Interviewer: The target is a DUF2922 domain-containing protein from Gammaproteobacteria: MSEQHRFLISFITSNQPQSIEATAASETLSKEDAEVIIRSTIQQPSAPISDIQVVGLHKQKNPNIHPGHYQQPEG

The starting antibody Fv is: VH: QVQLQQSGPEDVKPGASVKISCKASGYSIDDKYNQWNWVKQSPGKGLEWLAHILPLGFSIYNPSLKSRATLTVDKSSSTVYLELRSLTSEDSSVYYCARRHSYDDDDGFDYWGQGTTVTVSS VL: DIVMTQTPSSLPVSLGDQASISCRSSQSHFDYNNLNQREWYLQKPGQSPKLLIYKESNRFSGVPDRFSGSGSGTDFTLKISRVEAEDLGIYYCFQKSLNPSTFGAGTKLELK

Modelled complex:
């Protein structure tokens, strides 16, 4: 199995902050690619999207650090 | 004409892994908004959406999989794979691949594979 | 998770009857944008599911006009004006959502 990297994608649609978690073999995720991922999940794919931010997850080896994924179940 | 052809039935033991495939024909995988989905059907539970992957190789998983699943795409063969690990009897089901467009042409799951039966038994 | 409550679970009919199947989502979400990505699928015995209705009321290619979909708020409905033998099977409602997307539990349309 290829090594997988997790990303948290944050954005605003319908005046609501939203986030989703995505996984890929790639180490990086551009905002352009993040927009494609967002549109694959939102109910109205053509809705206006703003404030896209991408953060890598699981770069740490210390299990005591607790941010970044507690709101999202594992995918 | 688009067709989705899935790999054949799997009989496996608890704790094992399975990797099932879904090959698309008559369709270009180059559309970045083309999304490949896996849907589980078990007796008495109906349909459950499991995950999807985009041609870019990015995927989103139903949390119910608890990180036991990995989707991959091979663009050169137009094939998507679902790997399920640490199998239990609760994973015994028919697994469907299904396609939808995730932007302007999102008409729902317009193409479905024939299903792959996975049986997990001791 | 959004629960899709589908009623009835079983719907016995005679051929030629009208049929109505209801689906209710458990939440009204801002991420739903008026819930217009609501879909209906039919699974006939021994077959894969097939798309019937998308975007609440649009019939997919090849679907007869005796099928119609409608919705209001969290509720949406599939109607069949005159049931034919080819319509028998299990109907599922579906909604696309920010992880996970969910299906209803199904409605079995069967002969009396």
């Amino acid at each position: 199995m290829s090594e997988q990297h997790r990303f948290l994608i944050s954005f605003i649609t319908s005046n609501q902050p939203q986030s989703i978690e995505a996984t890929a073999a790639s180490e990086t995720l551009s905002k352009e690619d993040a927009e494609v991922i967002i549109r694959s999940t939102i109910q109205q794919p053509s809705a206006p999207i703003s404030d896209i931010q991408v953060v890598g997850l699981h770069k740490q080896k210390n299990p005591n650090i607790h941010p970044g994924h507690y709101q999202q179940p594992e995918g | 004409q688009v067709q989705l052809q899935q790999s054949g039935p799997e009989d496996v033991k608890p704790g094992a892994s399975v990797k099932i495939s879904c090959k698309a024909s008559g369709y270009s995988i180059d559309d970045k908004y083309n999304q490949w989905n896996w849907v589980k059907q078990s007796p008495g539970k109906g349909l459950e959406w499991l995950a999807h992957i985009l041609p870019l190789g990015f995927s989103i998983y139903n949390p119910s999989l608890k990180s036991r699943a990995t989707l991959t795409v091979d663009k050169s063969s137009s094939t998507v794979y679902l790997e399920l690990r640490s199998l239990t009897s609760e994973d015994s089901s028919v697994y469907y691949c299904a396609r939808r467009h995730s932007y302007d042409d999102d008409d729902g799951f317009d193409y479905w594979g024939q299903g792959t039966t996975v049986t997990v038994s001791s | 998770d959004i629960v899709m409550t589908q009623t009835p679970s079983s719907l016995p009919v005679s051929l030629g009857d009208q049929a109505s199947i209801s689906c209710r989502s458990s939440q009204s979400h801002f991420d739903y944008n008026n819930l217009n990505q609501r879909e209906w699928y039919l699974q006939k015995p021994g077959q894969s599911p097939k798309l019937l209705i998308y975007k609440e009321s649009n019939r997919f290619s090849g679907v007869p006009d005796r099928f119609s979909g409608s919705g209001s708020g969290t509720d949406f409905t599939l109607k069949i004006s005159r049931v034919e033998a080819e319509d028998l099977g299990i109907y599922y409602c579906f909604q696309k959502s920010l992880n996970p997307s969910t299906f209803g539990a199904g409605t079995k349309l069967e002969l009396k």

Where do they meet?

Designer: The heavy chain covers the target's helix around Val36 to Ser40 and a neighbouring strand, while the light chain reaches the loop around Gln43. Everything said here about binding comes from computed structures, not measurements. Numbering is sequential along each chain, and residues not marked heavy or light are the target's.

Interviewer: What does heavy G57A do? This CDR-H2 glycine grazes Thr23 and Ala24.

Designer: Predicted binding is essentially unchanged. Alanine grazes the same pair, and the reference stays.

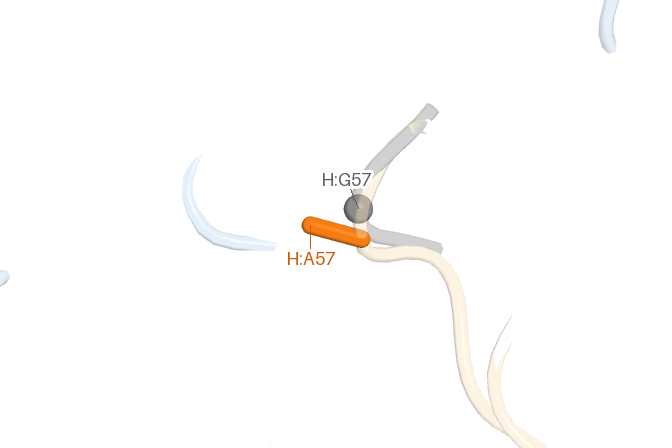
Heavy G57A, with no target residue close enough to draw; close-ups show old side chains gray, new ones orange and target residues blue. Here and below, any dashes link polar atoms that lie close in one sampled model; some don't hold up in repeat predictions, and the text doesn't count them.

Interviewer: And light D31N, where the CDR-L1 aspartate brushes Gln43?

Designer: It scores level with the reference and is dropped. Asparagine finds no steady partner, so the charge seems unimportant.

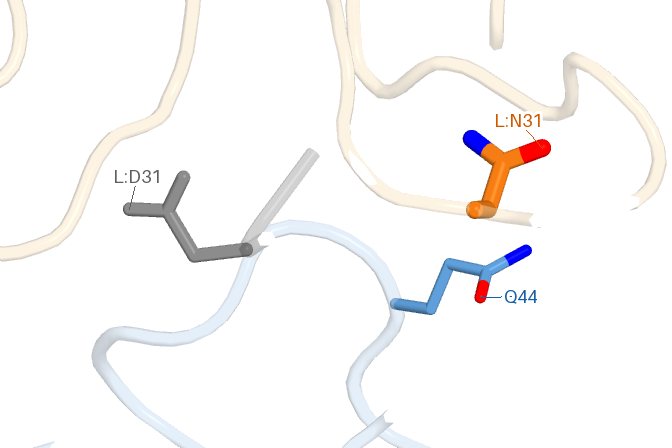
Light D31N beside target Gln44.

Interviewer: Light Y32L replaces a tyrosine with no steady target contact.

Designer: That is predicted to strengthen binding, and the design becomes the reference. Leucine has no steady contact either, so the contacts don't explain the gain.

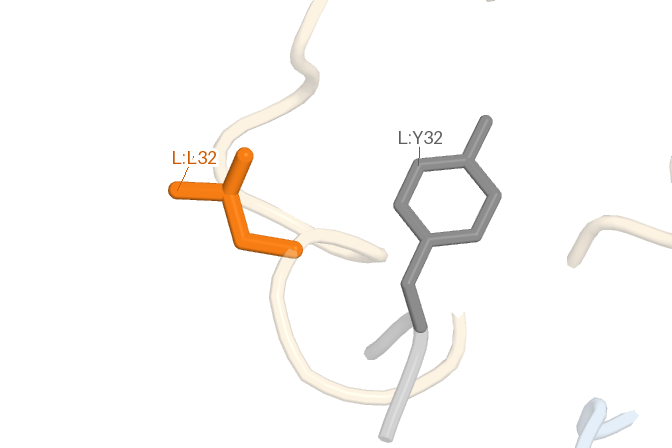
Light Y32L, with no target residue in drawing range.

Interviewer: What about heavy F58M with light N36Q? The CDR-H2 phenylalanine rests against Ala24, Leu29 and Ile37; the asparagine has no stable partner.

Designer: Together they are expected to enhance affinity, and both are kept. Methionine lies against Leu29, Asp33, Val36 and Ile37, while glutamine grazes Gln44. A flexible hydrophobic chain may fit the helix better than a ring, though neither substitution can be credited alone.

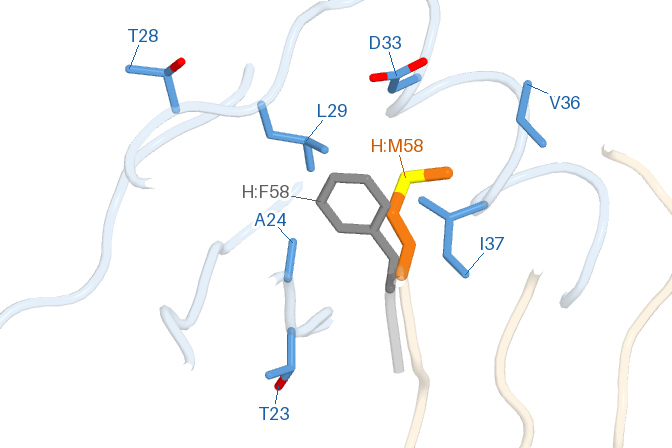
Heavy F58M among target Leu29, Asp33, Val36 and Ile37.

Interviewer: Light L32V shortens the leucine, which has no lasting contact.

Designer: Expected affinity holds steady, so leucine stays. Valine only skims Ser14.

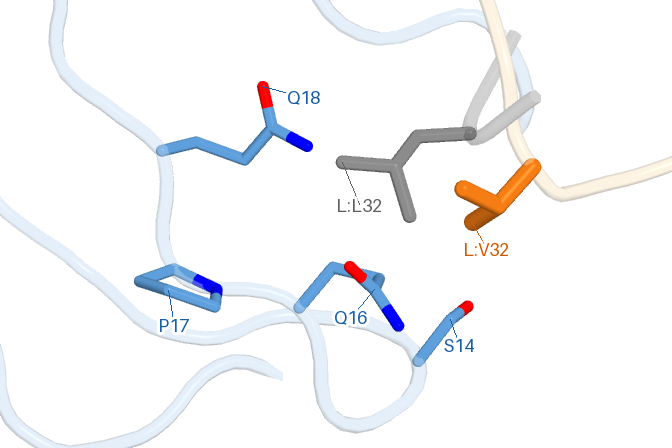
Light L32V near target Ser14 and Gln18.

Interviewer: And light F30L, whose ring just reaches Gln16?

Designer: The design ties with the reference, which stands. Leucine brushes Gln18 instead, apparently trading one marginal contact for another.

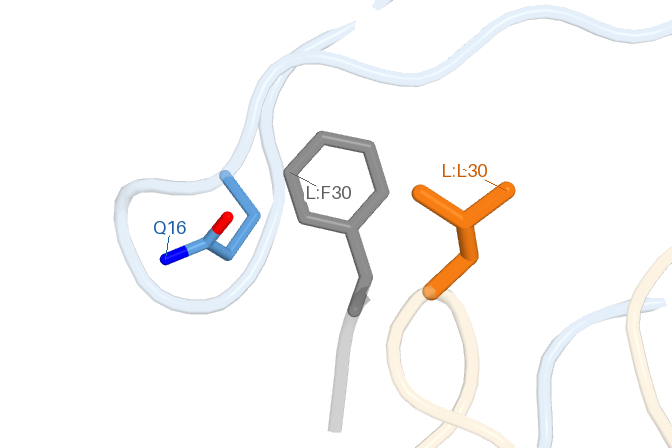
Light F30L beside target Gln16.

Interviewer: Light L32W puts a large ring in place of that unengaged leucine.

Designer: Predicted binding hardly moves, and leucine remains. Tryptophan does lean on Gln43, but an added contact need not bring a gain.

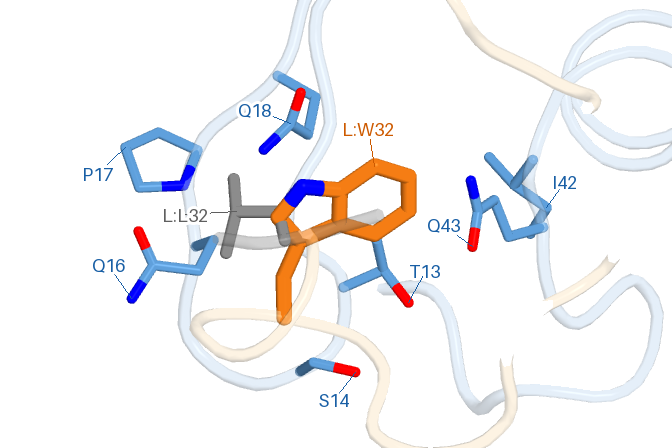
Light L32W near target Ile42 and Gln43.

Interviewer: In CDR-H2, heavy Leu54 sits against Val36, Ile37 and Ser40. What does L54F do?

Designer: It is predicted to weaken binding sharply, and is discarded. Phenylalanine loses Val36, the antibody shifts, and heavy His52 loses its hydrogen bond to Ser40. The ring is probably too bulky here.

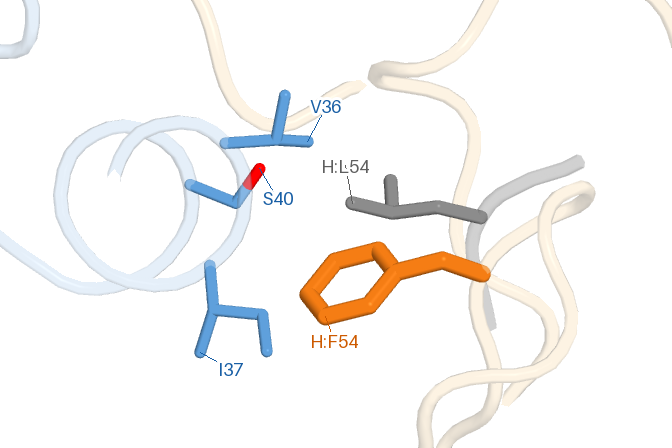
Heavy L54F against target Val36, Ile37 and Ser40.

Interviewer: How about light N33L with light Q95T? The asparagine has no steady contact now, and the CDR-L3 glutamine skims Gln43.

Designer: The pair scores alongside the reference and isn't kept. Leucine stays unengaged, and threonine skims Gln43 too.

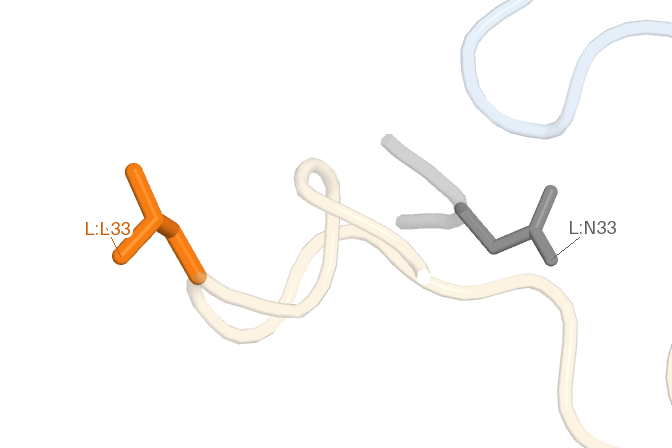
Light N33L, with no target residue near enough to show.

Interviewer: Heavy D107T replaces a CDR-H3 aspartate that has no firm hold on the target.

Designer: This design scores above the reference and takes its place. Threonine has no steady contact either, but heavy Asp104 and light Gln36 gain hydrogen bonds to Ser46 and Gln43, and heavy Tyr33 reaches Ser40. Heavy His52 lets go of Ser40, and heavy Ile60 of Thr41. The benefit is presumably indirect, perhaps through how the loop settles.

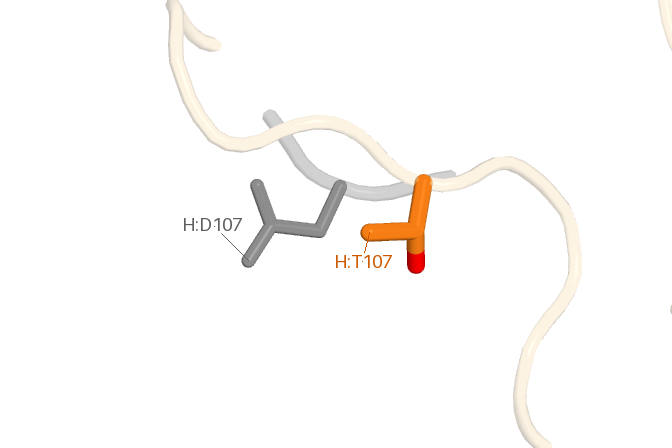
Heavy D107T, with no target residue within drawing distance.

Interviewer: What of heavy S102Y with heavy Y103W? The serine touches Ser40, and the tyrosine lies against Arg39, Pro45 and Ser46.

Designer: Affinity is expected to stay similar, so neither is kept. Tryptophan preserves those contacts and the new tyrosine adds Arg39. But heavy Lys32 and Tyr33 lose Val36, and the latter also Arg39, which may cancel any benefit.

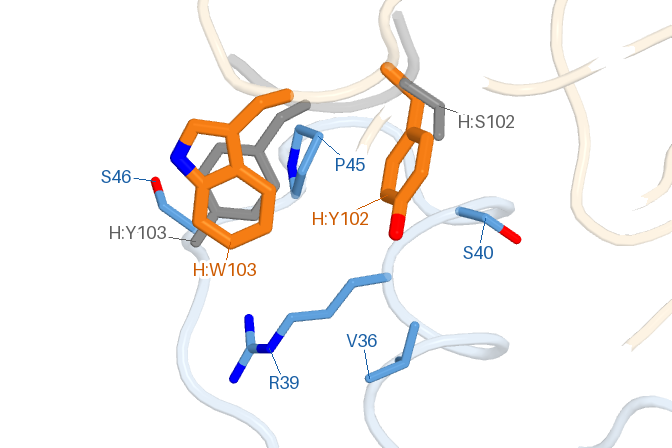
Heavy S102Y and Y103W near target Arg39, Ser40, Pro45 and Ser46.

Interviewer: Now heavy D104L with light Q95T. The aspartate hydrogen-bonds to the backbone and side chain of Ser46; the glutamine brushes Gln43.

Designer: They are predicted to diminish binding, and are dropped. Leucine cannot form those bonds, threonine still brushes Gln43, and light Gln36 loses its bonds to Gln43 and Gln44. Since Q95T was tolerated in another pair, D104L is the likelier cause, though it isn't isolated.

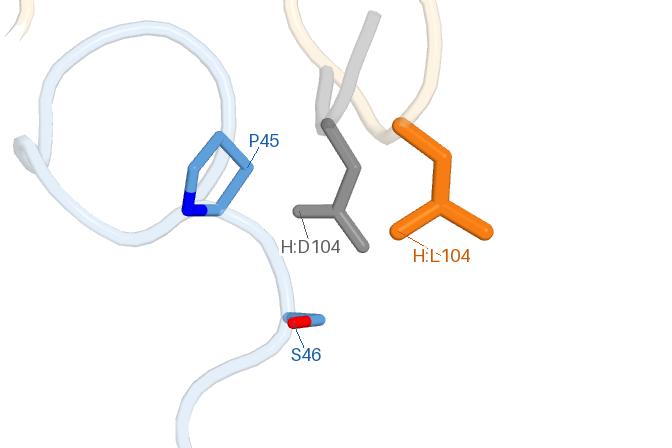
Heavy D104L beside target Pro45 and Ser46.

Interviewer: And light Q37L? This CDR-L1 glutamine rests on Gln43, hydrogen-bonding through both backbone and side chain.

Designer: No real change in binding is predicted, and glutamine stays. Leucine retains the backbone bond and the packing, suggesting the side-chain bond is dispensable.

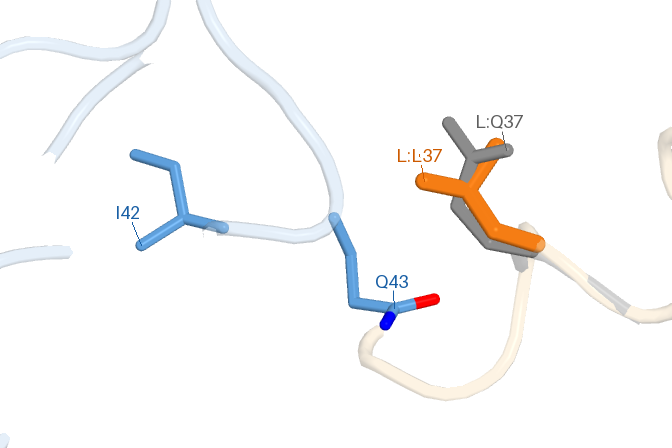
Light Q37L beside target Ile42 and Gln43.

Interviewer: Heavy K32Y replaces a CDR-H1 lysine lying against Val36.

Designer: Expect it to reduce affinity greatly; the reference stands. Tyrosine only grazes Val36, heavy Met58 loses Leu29, and light Gln36 loses its hydrogen bonds. A rigid ring may be unable to settle where the flexible lysine does.

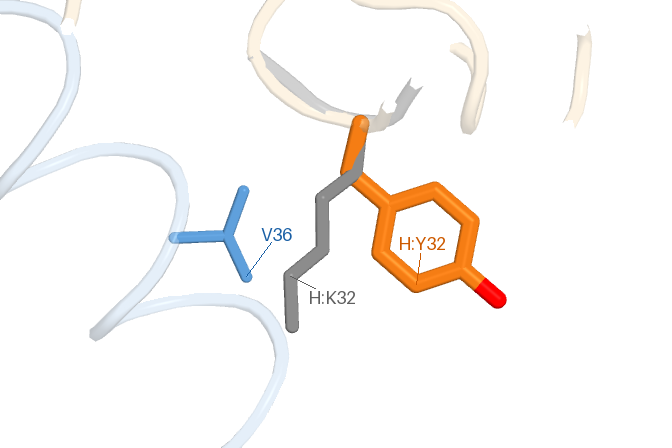
Heavy K32Y beside target Val36.

Interviewer: What about heavy M58N, given methionine's contacts with Leu29, Asp33, Val36 and Ile37?

Designer: It scores far below the reference and is set aside. Asparagine bonds to Thr23's backbone but retains only Ile37 of those partners. The pose moves, and heavy Ser59 loses its backbone pairing with Thr23. This patch seems to need hydrophobic cover.

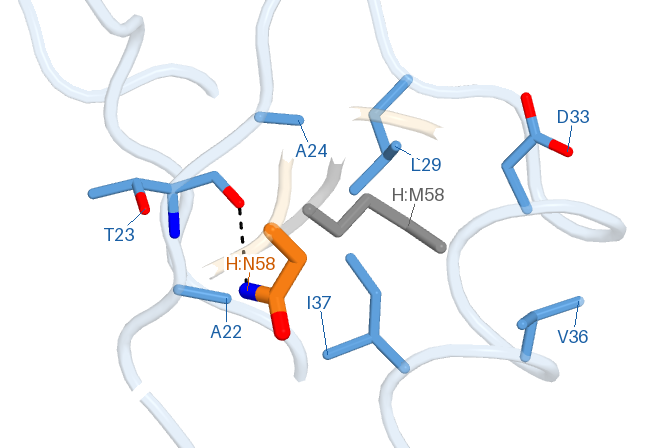
Heavy M58N near target Thr23, Leu29 and Ile37.

Interviewer: Take heavy L56D with light L98F. The heavy leucine brushes Asp33; the light one, in CDR-L3, contacts Gln18, Ile20 and Thr41.

Designer: The pair is predicted to weaken binding severely and isn't carried forward. Aspartate puts a negative charge near Asp33, while phenylalanine gains Phe11 and Ile42 but loses Thr41. Repulsion is plausible, though the ring could share the blame.

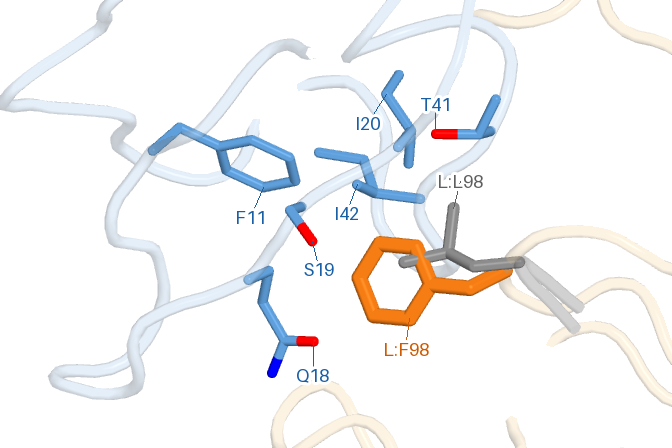
Light L98F among target Phe11, Gln18, Ile20 and Ile42.

Interviewer: And heavy S102K, at the serine touching Ser40?

Designer: A steep drop in affinity is expected, so serine stays. Lysine finds no steady contact, and heavy Tyr103 and Asp104 loosen from Ser46. Tyrosine was tolerated here in a pair, so positive charge near Arg39 is a likelier problem than size.

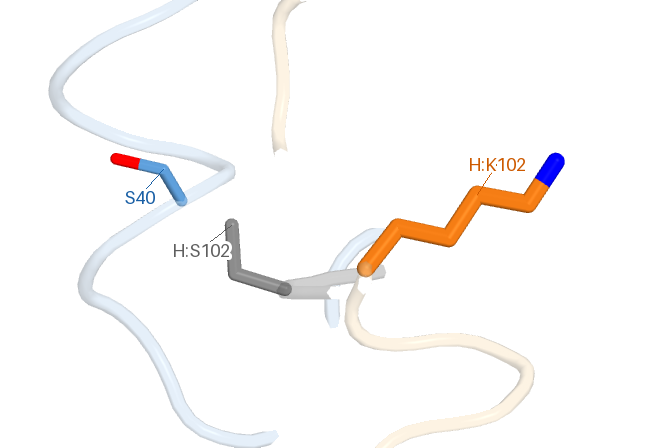
Heavy S102K near target Ser40.

Interviewer: What about heavy Y33T with heavy Y61F? The first tyrosine spans Val36, Arg39 and Ser40; the second rests on Thr23.

Designer: This design scores far below the reference and is dropped. Threonine holds none of those contacts, whereas phenylalanine keeps Thr23. Lost helix coverage is the probable cause, although the substitutions aren't separated.

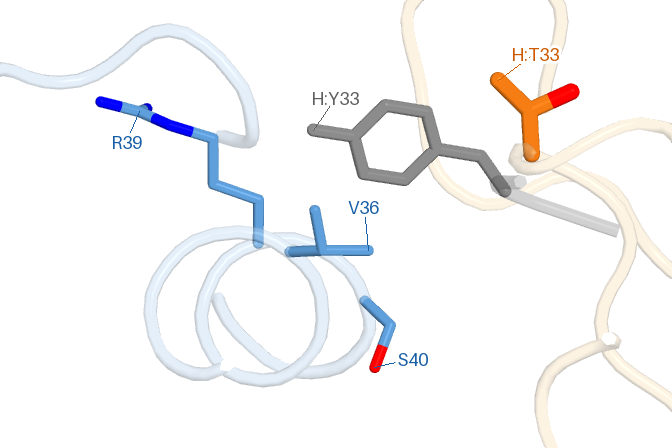
Heavy Y33T near target Val36, Arg39 and Ser40.

Interviewer: Which design is best overall?

Designer: The one carrying heavy F58M and D107T with light Y32L and N36Q. It scores far above the start, with a confidently predicted interface: VH: QVQLQQSGPEDVKPGASVKISCKASGYSIDDKYNQWNWVKQSPGKGLEWLAHILPLGMSIYNPSLKSRATLTVDKSSSTVYLELRSLTSEDSSVYYCARRHSYDDDTGFDYWGQGTTVTVSS VL: DIVMTQTPSSLPVSLGDQASISCRSSQSHFDLNNLQQREWYLQKPGQSPKLLIYKESNRFSGVPDRFSGSGSGTDFTLKISRVEAEDLGIYYCFQKSLNPSTFGAGTKLELK

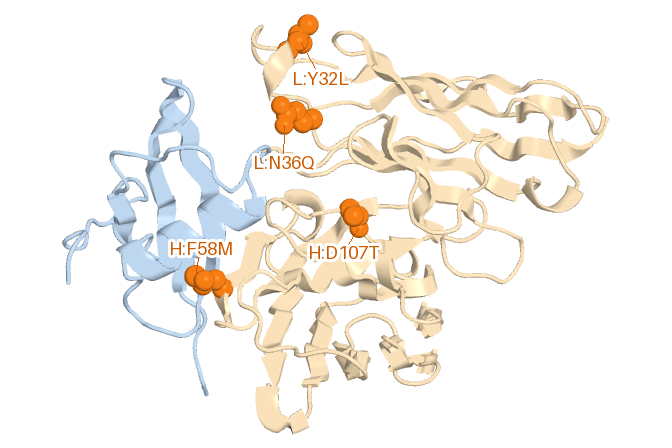
The final complex, with target pale blue, binder pale orange and substituted side chains as orange spheres.

Interviewer: So what does this target want?

Designer: The predictions favor close hydrophobic coverage of its helix around Val36 and Ile37: leucine at heavy 54, methionine at heavy 58 and probably tyrosine at heavy 33, with lysine at heavy 32. Hydrogen bonds hold the edges, from heavy Ser59 to Thr23, heavy Asp104 to Ser46, and the backbones of light 36, 37 and 96 to Gln43. Outside direct contact, they prefer threonine to aspartate at heavy 107 and a non-tyrosine residue such as leucine at light 32. They argue against rings at heavy 32 and 54, a short polar residue at heavy 58, lysine at heavy 102 and, less certainly, an acid facing Asp33.